Nanobody design against an HPt domain-containing protein

The target was an HPt domain-containing protein from Eubacteriales.

Target sequence, possibly a single domain: MSRITDELSKYGCDMNTTLERFLGDEDFYEKCLIEMLGDSSFRELGEALEQKNVKAAFESAHTLKGLAANMGLDSMLDIVVELVEPLRNGMIDGLSPTYERLIAEKKTYDNIVNG

Starting nanobody, numbered sequentially like the target: EVQLVESGGGLVKPGGSLRLSCAASGFTISDYIMAWFRQAPGKEREFVSAIFTSGGIYYADSVKGRFTISRDNAKNSLYLQMNSLRAEDTAVYYCAALISIGDDDPNKFVMVWGQGTLVTVSS

Backbone model:
Amino acid sequence: MSRITDELSKYGCDMNTTLERFLGDEDFYEKCLIEMLGDSSFRELGEALEQKNVKAAFESAHTLKGLAANMGLDSMLDIVVELVEPLRNGMIDGLSPTYERLIAEKKTYDNIVNG
Amino acid sequence: EVQLVESGGGLVKPGGSLRLSCAASGFTISDYIMAWFRQAPGKEREFVSAIFTSGGIYYADSVKGRFTISRDNAKNSLYLQMNSLRAEDTAVYYCAALISIGDDDPNKFVMVWGQGTLVTVSS
Repeated sequence: MSRITDELSKYGCDMNTTLERFLGDEDFYEKCLIEMLGDSSFRELGEALEQKNVKAAFESAHTLKGLAANMGLDSMLDIVVELVEPLRNGMIDGLSPTYERLIAEKKTYDNIVNG
Repeated sequence: EVQLVESGGGLVKPGGSLRLSCAASGFTISDYIMAWFRQAPGKEREFVSAIFTSGGIYYADSVKGRFTISRDNAKNSLYLQMNSLRAEDTAVYYCAALISIGDDDPNKFVMVWGQGTLVTVSS
């Protein structure tokens, strides 16, 4: 039984549903989770927001939305959705606070993984 | 339309080598997490190796140092080079991809599986 899966469940993730997508293979899930948390889209999103590049920011946020959903990181997914919808409509100003919340949430998941 | 087709399985003596191939159609493999799993008689399907969109590679402990996963993006194909084969490696080997399916629910996705290729390691 995985420490990481237990901690994610205590944090509020629906690990039963999530692991069903991975055929109950906790080892494979955990390797995917580590990879997702290291995805360059976290950094690229920040860079795109700084540069006011709406297209690049939307692409990065949309990638993170898919990754968070696949891995069952519900709190991260909720934050990413707050970025995706304005960016879809070409609105980029004022998103830095939401991005900082995303990075803080990423750090929480990083700490769970690193334990 | 999404399809994975494995090949390269066969009968091999202990200590031998095989190279498995998985041809993908209907999607671009570099955009998804690609993996090999195996299922031995009477056992559940188990993880063997994965290659991530970033190029990061992971192996199950039981195959580390003996198996090598790789991909050829030009051929849209995944490979598993298996060296120093043991009787315990006898299994049906499956190629898999983690693909999001359904636009209505972004939280829904499935692993897409090939039909499998049989590897038998026997004297």

All structures and binding effects described here were computed, and none was tested by experiment.

The first design made the binder replacements Ala50→Ile and Tyr58→Glu in CDR2, where Ala50 had touched target Phe28 and Tyr58 had touched target Lys31. It ranked about level with the starting nanobody, which remained the current lead. Both new side chains kept those partners, and an acid beside the positively charged Lys31 brought no evident gain.

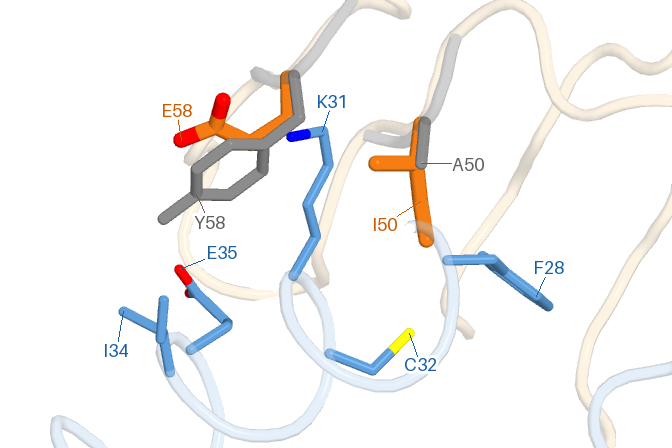
Ala50→Ile and Tyr58→Glu near target Phe28 and Lys31, with old side chains gray, new ones orange and target residues blue. Throughout, dashed lines are the polar contacts of just the one model drawn; the text follows the consensus of the predictions, so the two can differ.

Phe52→His and Tyr58→Asp came next, both in CDR2. Phe52 had rested against target Lys31, Cys32 and Glu35, and Tyr58 against Lys31. The pair was predicted to weaken binding and was dropped. The nanobody could not be placed reliably, perhaps because the smaller, more polar residues covered this helical surface poorly.

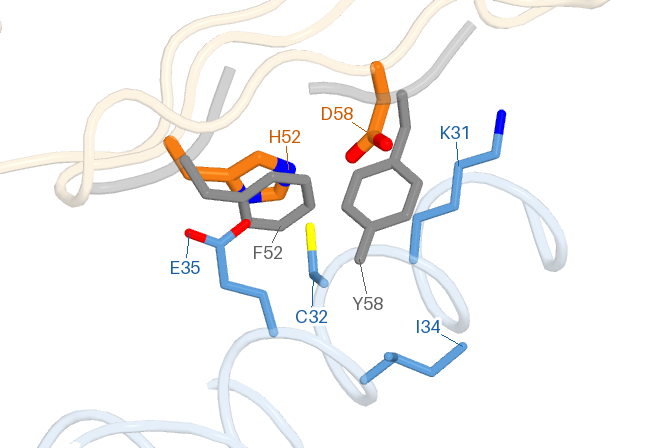
Phe52→His and Tyr58→Asp beside target Lys31, Cys32 and Glu35.

Tyr58→Trp enlarged the residue on target Lys31, while Phe109→Tyr added a hydroxyl to a CDR3 ring that had touched target Arg21, Phe22 and Asn70. Predicted affinity hardly moved, and the lead stayed. In a shifted pose, Trp58 kept Lys31 and Tyr109 met target Ala69 and Asn70. New contacts elsewhere, including a salt bridge from binder Asp103 to target Arg88, gave no net advantage.

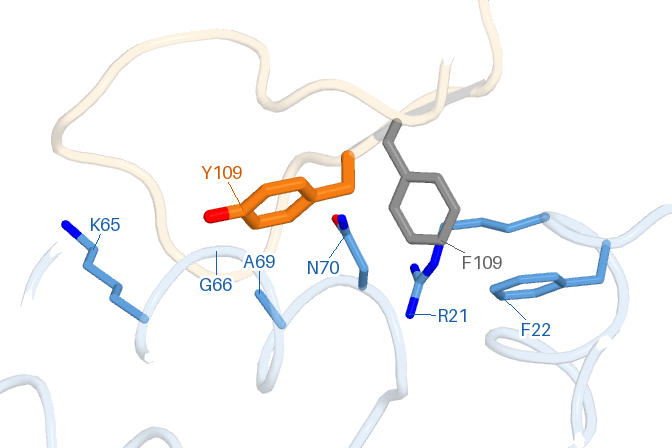
Phe109→Tyr among target Arg21, Phe22, Ala69 and Asn70.

Another design combined Ala35→Ile, at a CDR1 position without steady target contact, with Tyr58→Phe over target Lys31. It was predicted to be harmless but was not adopted. The pose shifted, Ile35 reached target Phe28, and Phe58 lay against target Lys31 and Glu35. The tyrosine hydroxyl appeared dispensable here.

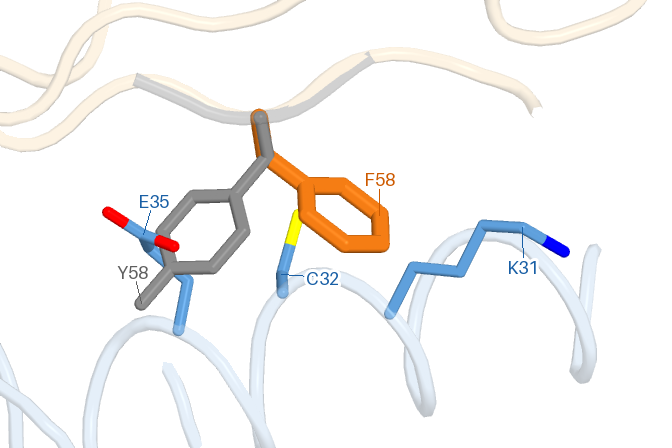
Tyr58→Phe near target Lys31 and Glu35, with the old binder superimposed on the new pose.

Tyr58→Phe was then paired with Ser54→Arg, replacing a CDR2 serine that had hydrogen-bonded to target Glu35. The ranking was essentially unchanged, so the lead stood. Arg54 only grazed target Glu35, Asp39 and Ser40, and Phe58 stayed on Lys31. A new backbone hydrogen bond between binder Asp103 and target His62 may have offset the lost serine bond.

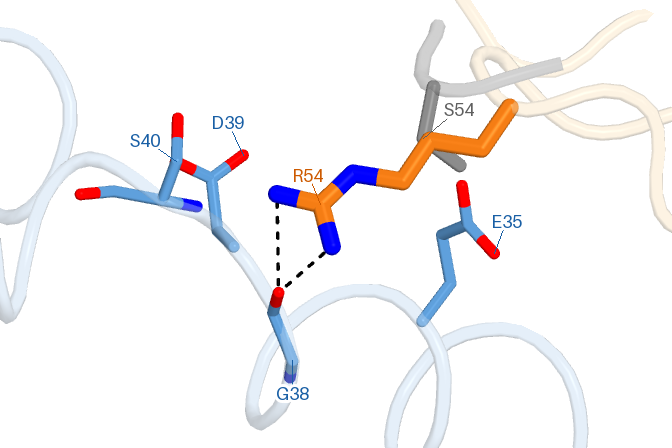
Ser54→Arg near target Glu35, Asp39 and Ser40.

The same Tyr58→Phe next accompanied Leu98→Asn in CDR3, where the leucine had leaned on target Phe22. This design ranked worse and was set aside, having yielded no dependable pose. Since Phe58 had been tolerated twice, the likelier cause was a polar amide replacing a hydrophobic side chain against an aromatic ring.

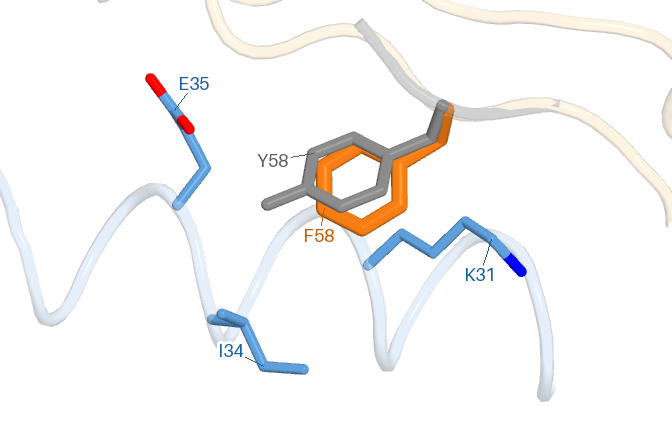
Tyr58→Phe near target Lys31 and Glu35, with the variant superimposed on the earlier pose.

Phe52→Tyr altered the ring on target Lys31, Cys32 and Glu35, and Asn107→Glu altered a CDR3 residue that had brushed target Arg21. Predicted affinity fell, and neither was kept. The binding geometry was uncertain. There may have been no room for a hydroxyl at binder position 52, though the new acid could also have been responsible.

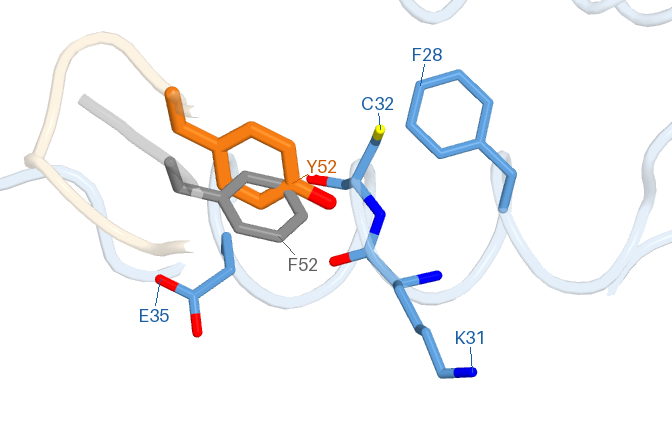
Phe52→Tyr beside target Phe28, Lys31, Cys32 and Glu35.

Ala50→Trp and Ser54→His put rings in place of the small residues contacting target Phe28 and Glu35, respectively. Together they were predicted to be harmful and were discarded. No clear pose emerged. Isoleucine had fitted at binder position 50, but tryptophan may have been too bulky.

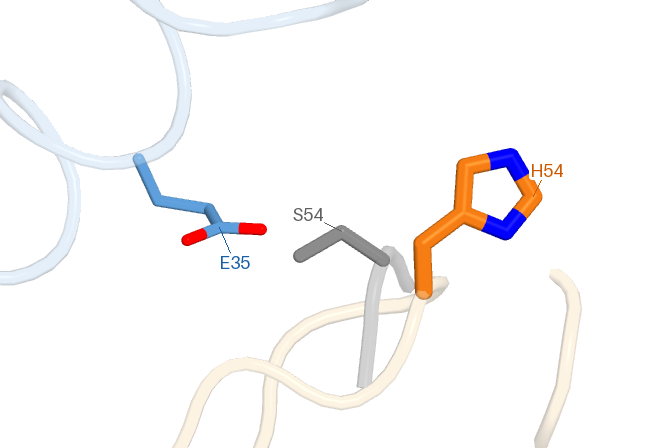
Ser54→His near target Glu35, with the variant overlaid on the earlier pose.

In CDR3, Pro106→Leu was combined with Lys108→Arg. The proline had only skimmed target Ala69, and the lysine had no steady partner. This design ranked better and became the current lead. The pose shifted, with Leu106 settling on Ala69 and Arg108 lightly touching target Asn70. Binder Tyr58 gained a hydrogen bond to target Glu35, and binder Asp104 and Asp105 gained backbone hydrogen bonds to target His62 and Lys65, while Phe109 left target Arg21. Leucine plausibly offered more hydrophobic surface and freed the loop from proline's constraint, although the two replacements were not separated.

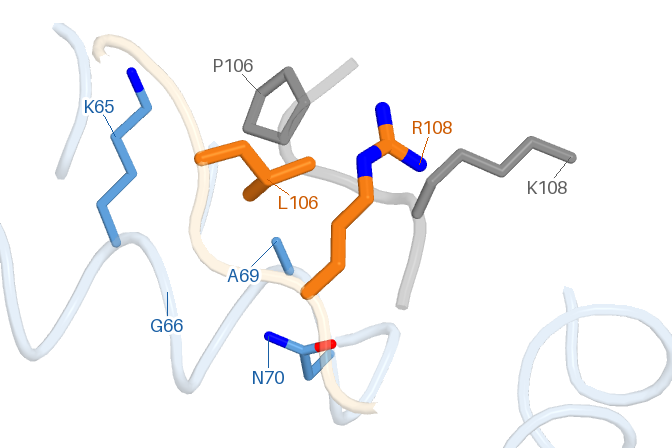
Pro106→Leu and Lys108→Arg near target Lys65, Ala69 and Asn70.

Thr53→Ser in CDR2 and Ser100→Thr in CDR3 changed two residues without steady target contacts. Predicted affinity rose, and both were carried forward. Neither new residue engaged the target, but binder Phe109 gained contact with target Phe22 and binder Phe37 lost contact with target Asp25. The contacts did not clearly explain the gain.

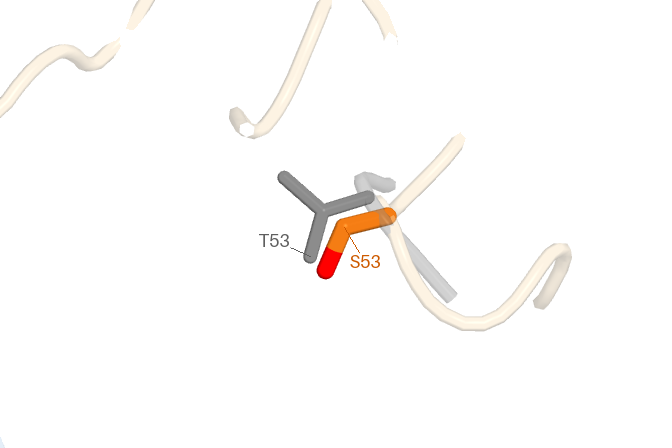
Thr53→Ser, with no target residue near enough to draw.

The next design made Thr100→Arg and Phe109→Leu. Thr100 had no steady partner, whereas Phe109 had lain against target Phe22 and Asn70, with a backbone hydrogen bond to the latter. It ranked below the current lead and was dropped. Leu109 kept Asn70 but lost Phe22, Arg100 scarcely reached target Leu67, and binder Leu106 came off target Lys65. Either lost packing or the bulky new charge could have accounted for this.

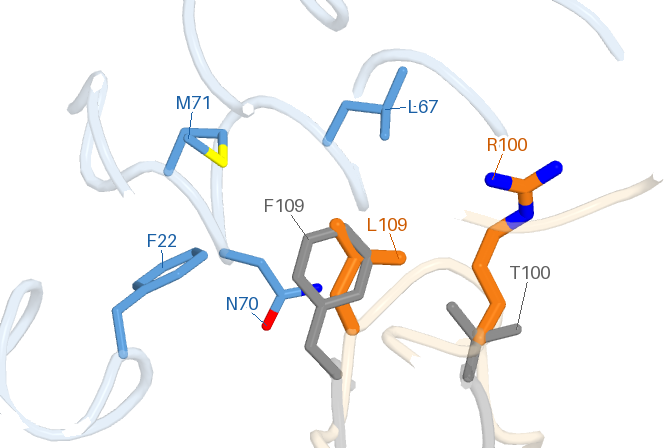
Thr100→Arg and Phe109→Leu near target Phe22, Leu67 and Asn70.

Gly56→Lys in CDR2 and Arg108→Ser replaced residues in marginal contact with target Glu35 and Asn70, respectively. Predicted affinity fell sharply, and the lead was retained. Both contacts remained marginal, while target Phe22 lost binder Phe109 and gained Leu98. Such modest changes did not explain the size of the drop, though losing glycine's backbone freedom might have contributed.

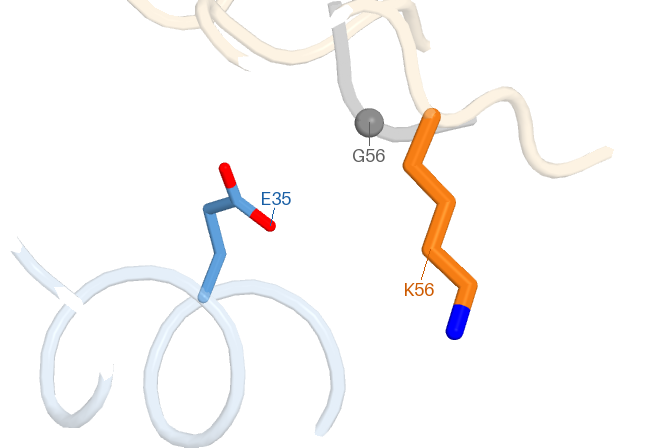
Gly56→Lys beside target Glu35.

Ser54→Asn changed a hydrogen-bond partner of target Glu35, and Met111→Glu changed a CDR3 residue resting on target Phe28. The design ranked far worse and went no further. It had no trustworthy pose. A charge against the hydrophobic Phe28 was a plausible cause, but Asn54 could not be excluded.

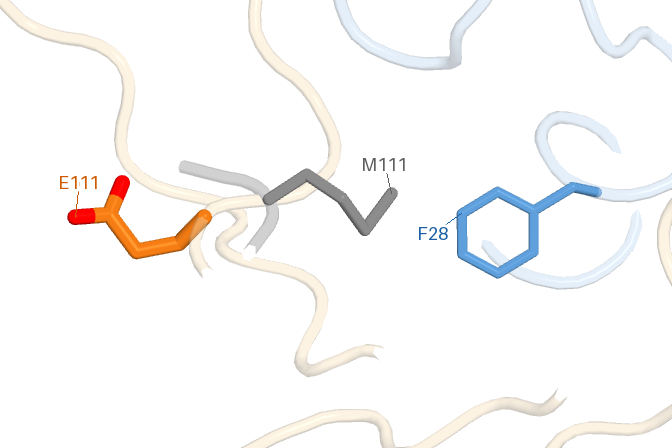
Met111→Glu near target Phe28, with the variant placed on the earlier pose.

Ile33→Met in CDR1 came with Tyr58→Lys. Ile33 had touched target Phe28, while Tyr58 had lain on target Lys31 and hydrogen-bonded to Glu35. The pair was predicted to weaken binding greatly and was rejected. The complex could not be modelled with confidence. Lys58 may have repelled target Lys31, or the flexible methionine may have fitted Phe28 less well.

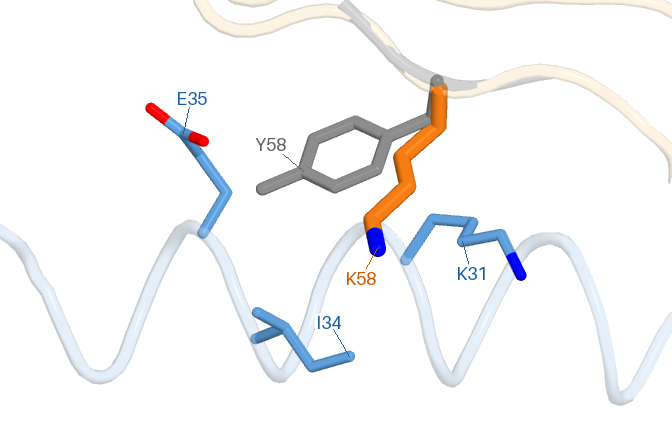
Tyr58→Lys near target Lys31 and Glu35, with the variant overlaid on the earlier pose.

Tyr58→Val and Phe109→Gln removed one ring from target Lys31 and Glu35 and another from target Phe22 and Asn70. The result ranked about the same, leaving the lead in place. In a shifted pose, Val58 still touched both partners, and Gln109 hydrogen-bonded to target Arg21 and touched Ala69. Fresh packing, such as binder Phe52 on target Met36, may have compensated for the lost hydrogen bonds to Glu35.

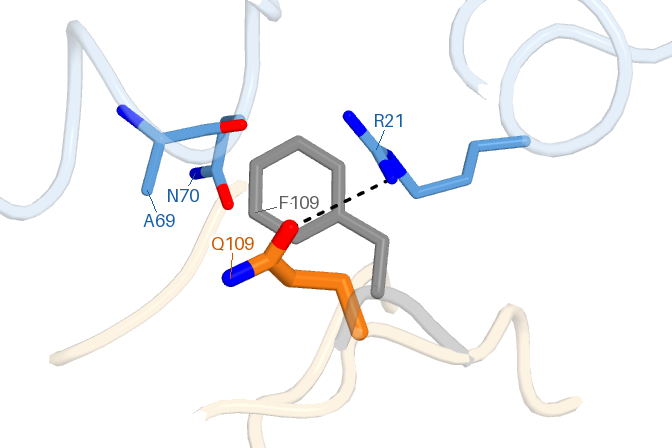
Phe109→Gln near target Arg21, Ala69 and Asn70, with the old binder overlaid on the new pose.

Asp104→Gln and Phe109→Gly followed in CDR3. Asp104 had made a backbone hydrogen bond to target His62, and Phe109 had covered target Phe22 and Asn70. This combination was predicted to be harmful and was not kept. The pose moved, leaving Gln104 without a steady partner and Gly109 with only glancing contacts. Binder Leu106, Asn107 and Met111 also lost contacts, suggesting that the loop as a whole sat less well.

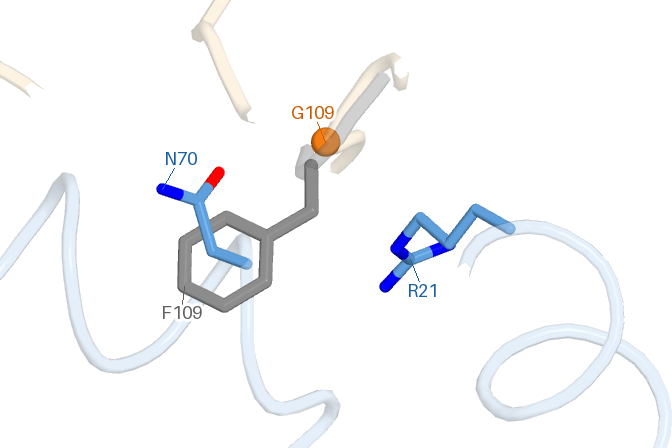
Phe109→Gly near target Arg21 and Asn70, with the old binder placed on the new pose.

Tyr58→His was tried with Met111→Ala, at the positions contacting target Lys31 and Glu35 and target Phe28, respectively. The design was predicted to strengthen binding and became the current lead. His58 lay against Lys31 and Glu35 and preserved the hydrogen bond, while Ala111 only brushed target Leu23. Binder Phe37 gained target Leu23 and Asp25, and binder Leu98 gained target Phe22. The smaller residues may have allowed closer seating, but neither could be credited alone.

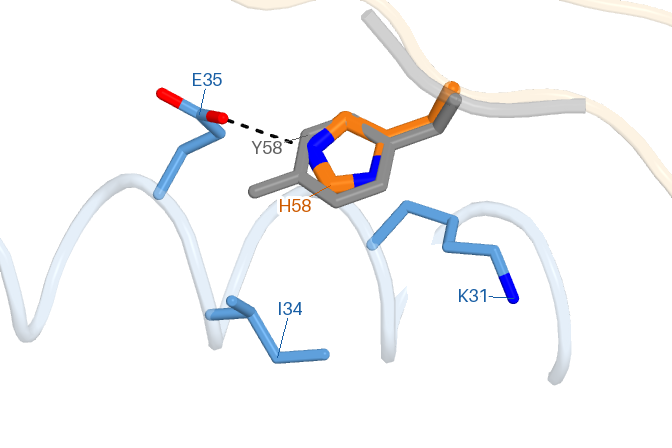
Tyr58→His beside target Lys31, Ile34 and Glu35.

His58→Thr and Leu106→Val shortened the side chains on target Lys31 and Glu35 and on target Lys65 and Ala69. Predicted affinity held steady, and the lead was unchanged. Thr58 kept only Lys31, Val106 kept both partners, and binder Asp105 gained a backbone hydrogen bond to target His62. A smaller hydrophobic residue apparently sufficed at position 106.

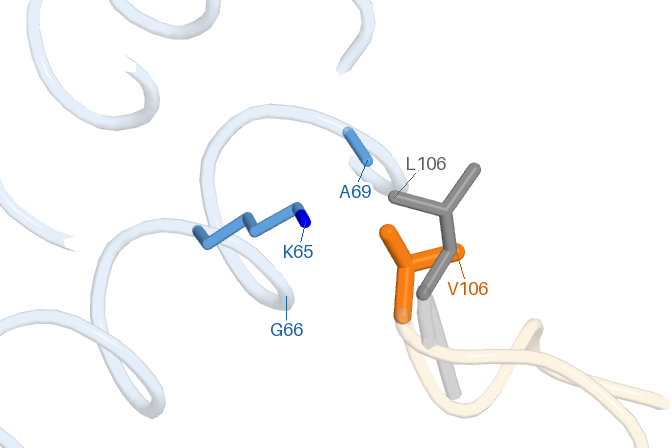
Leu106→Val near target Lys65, Gly66 and Ala69.

The best design overall carried Thr53→Ser, Tyr58→His, Ser100→Thr, Pro106→Leu, Lys108→Arg and Met111→Ala. It ranked far better than the start, and its interface was predicted with moderate confidence.

Final sequence: EVQLVESGGGLVKPGGSLRLSCAASGFTISDYIMAWFRQAPGKEREFVSAIFSSGGIHYADSVKGRFTISRDNAKNSLYLQMNSLRAEDTAVYYCAALITIGDDDLNRFVAVWGQGTLVTVSS

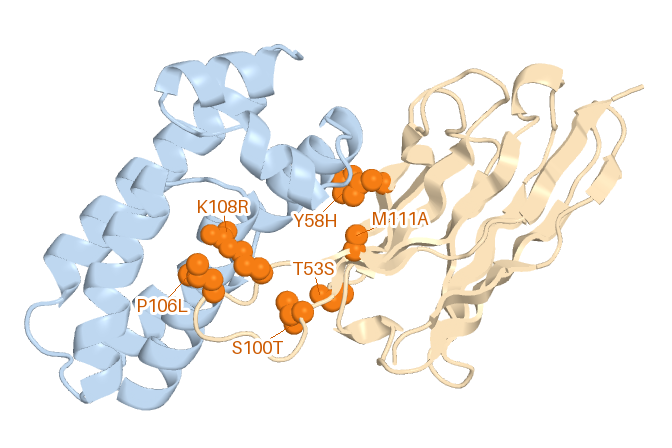
The whole final complex, with the target pale blue, the binder pale orange and side chains differing from the start as orange spheres.

The predictions favored hydrophobic cover for target Phe22, Leu23 and Phe28, supplied by binder Ile33, Leu98 and Phe109 and by framework Phe37, Phe47 and Trp113. Along target Lys31, Cys32 and Glu35, they favored binder Phe52 with neutral hydrogen-bonding neighbors, Ser54 and His58, although position 58 accepted many side chains. In CDR3, the preferred arrangement had leucine or valine at 106 against target Lys65 and Ala69, Asp105 in salt bridges with target Lys65 and Arg88, and backbone hydrogen bonds from 107 and 109 to target Asn70. It also included a small residue at 111 and Arg108, which bonded to the backbone of target Ala69 despite lying near the like-charged target Arg21.

The replacements to avoid were less certain, because all came in pairs. Predicted affinity fell in designs with tryptophan at binder position 50, histidine or tyrosine at 52, lysine at 56, lysine or aspartate at 58, and leucine or glycine at 109, where tyrosine and glutamine were tolerated. It also fell in designs that put asparagine at 98 or glutamate at 111, consistent with keeping nonpolar side chains against the target's aromatic patch.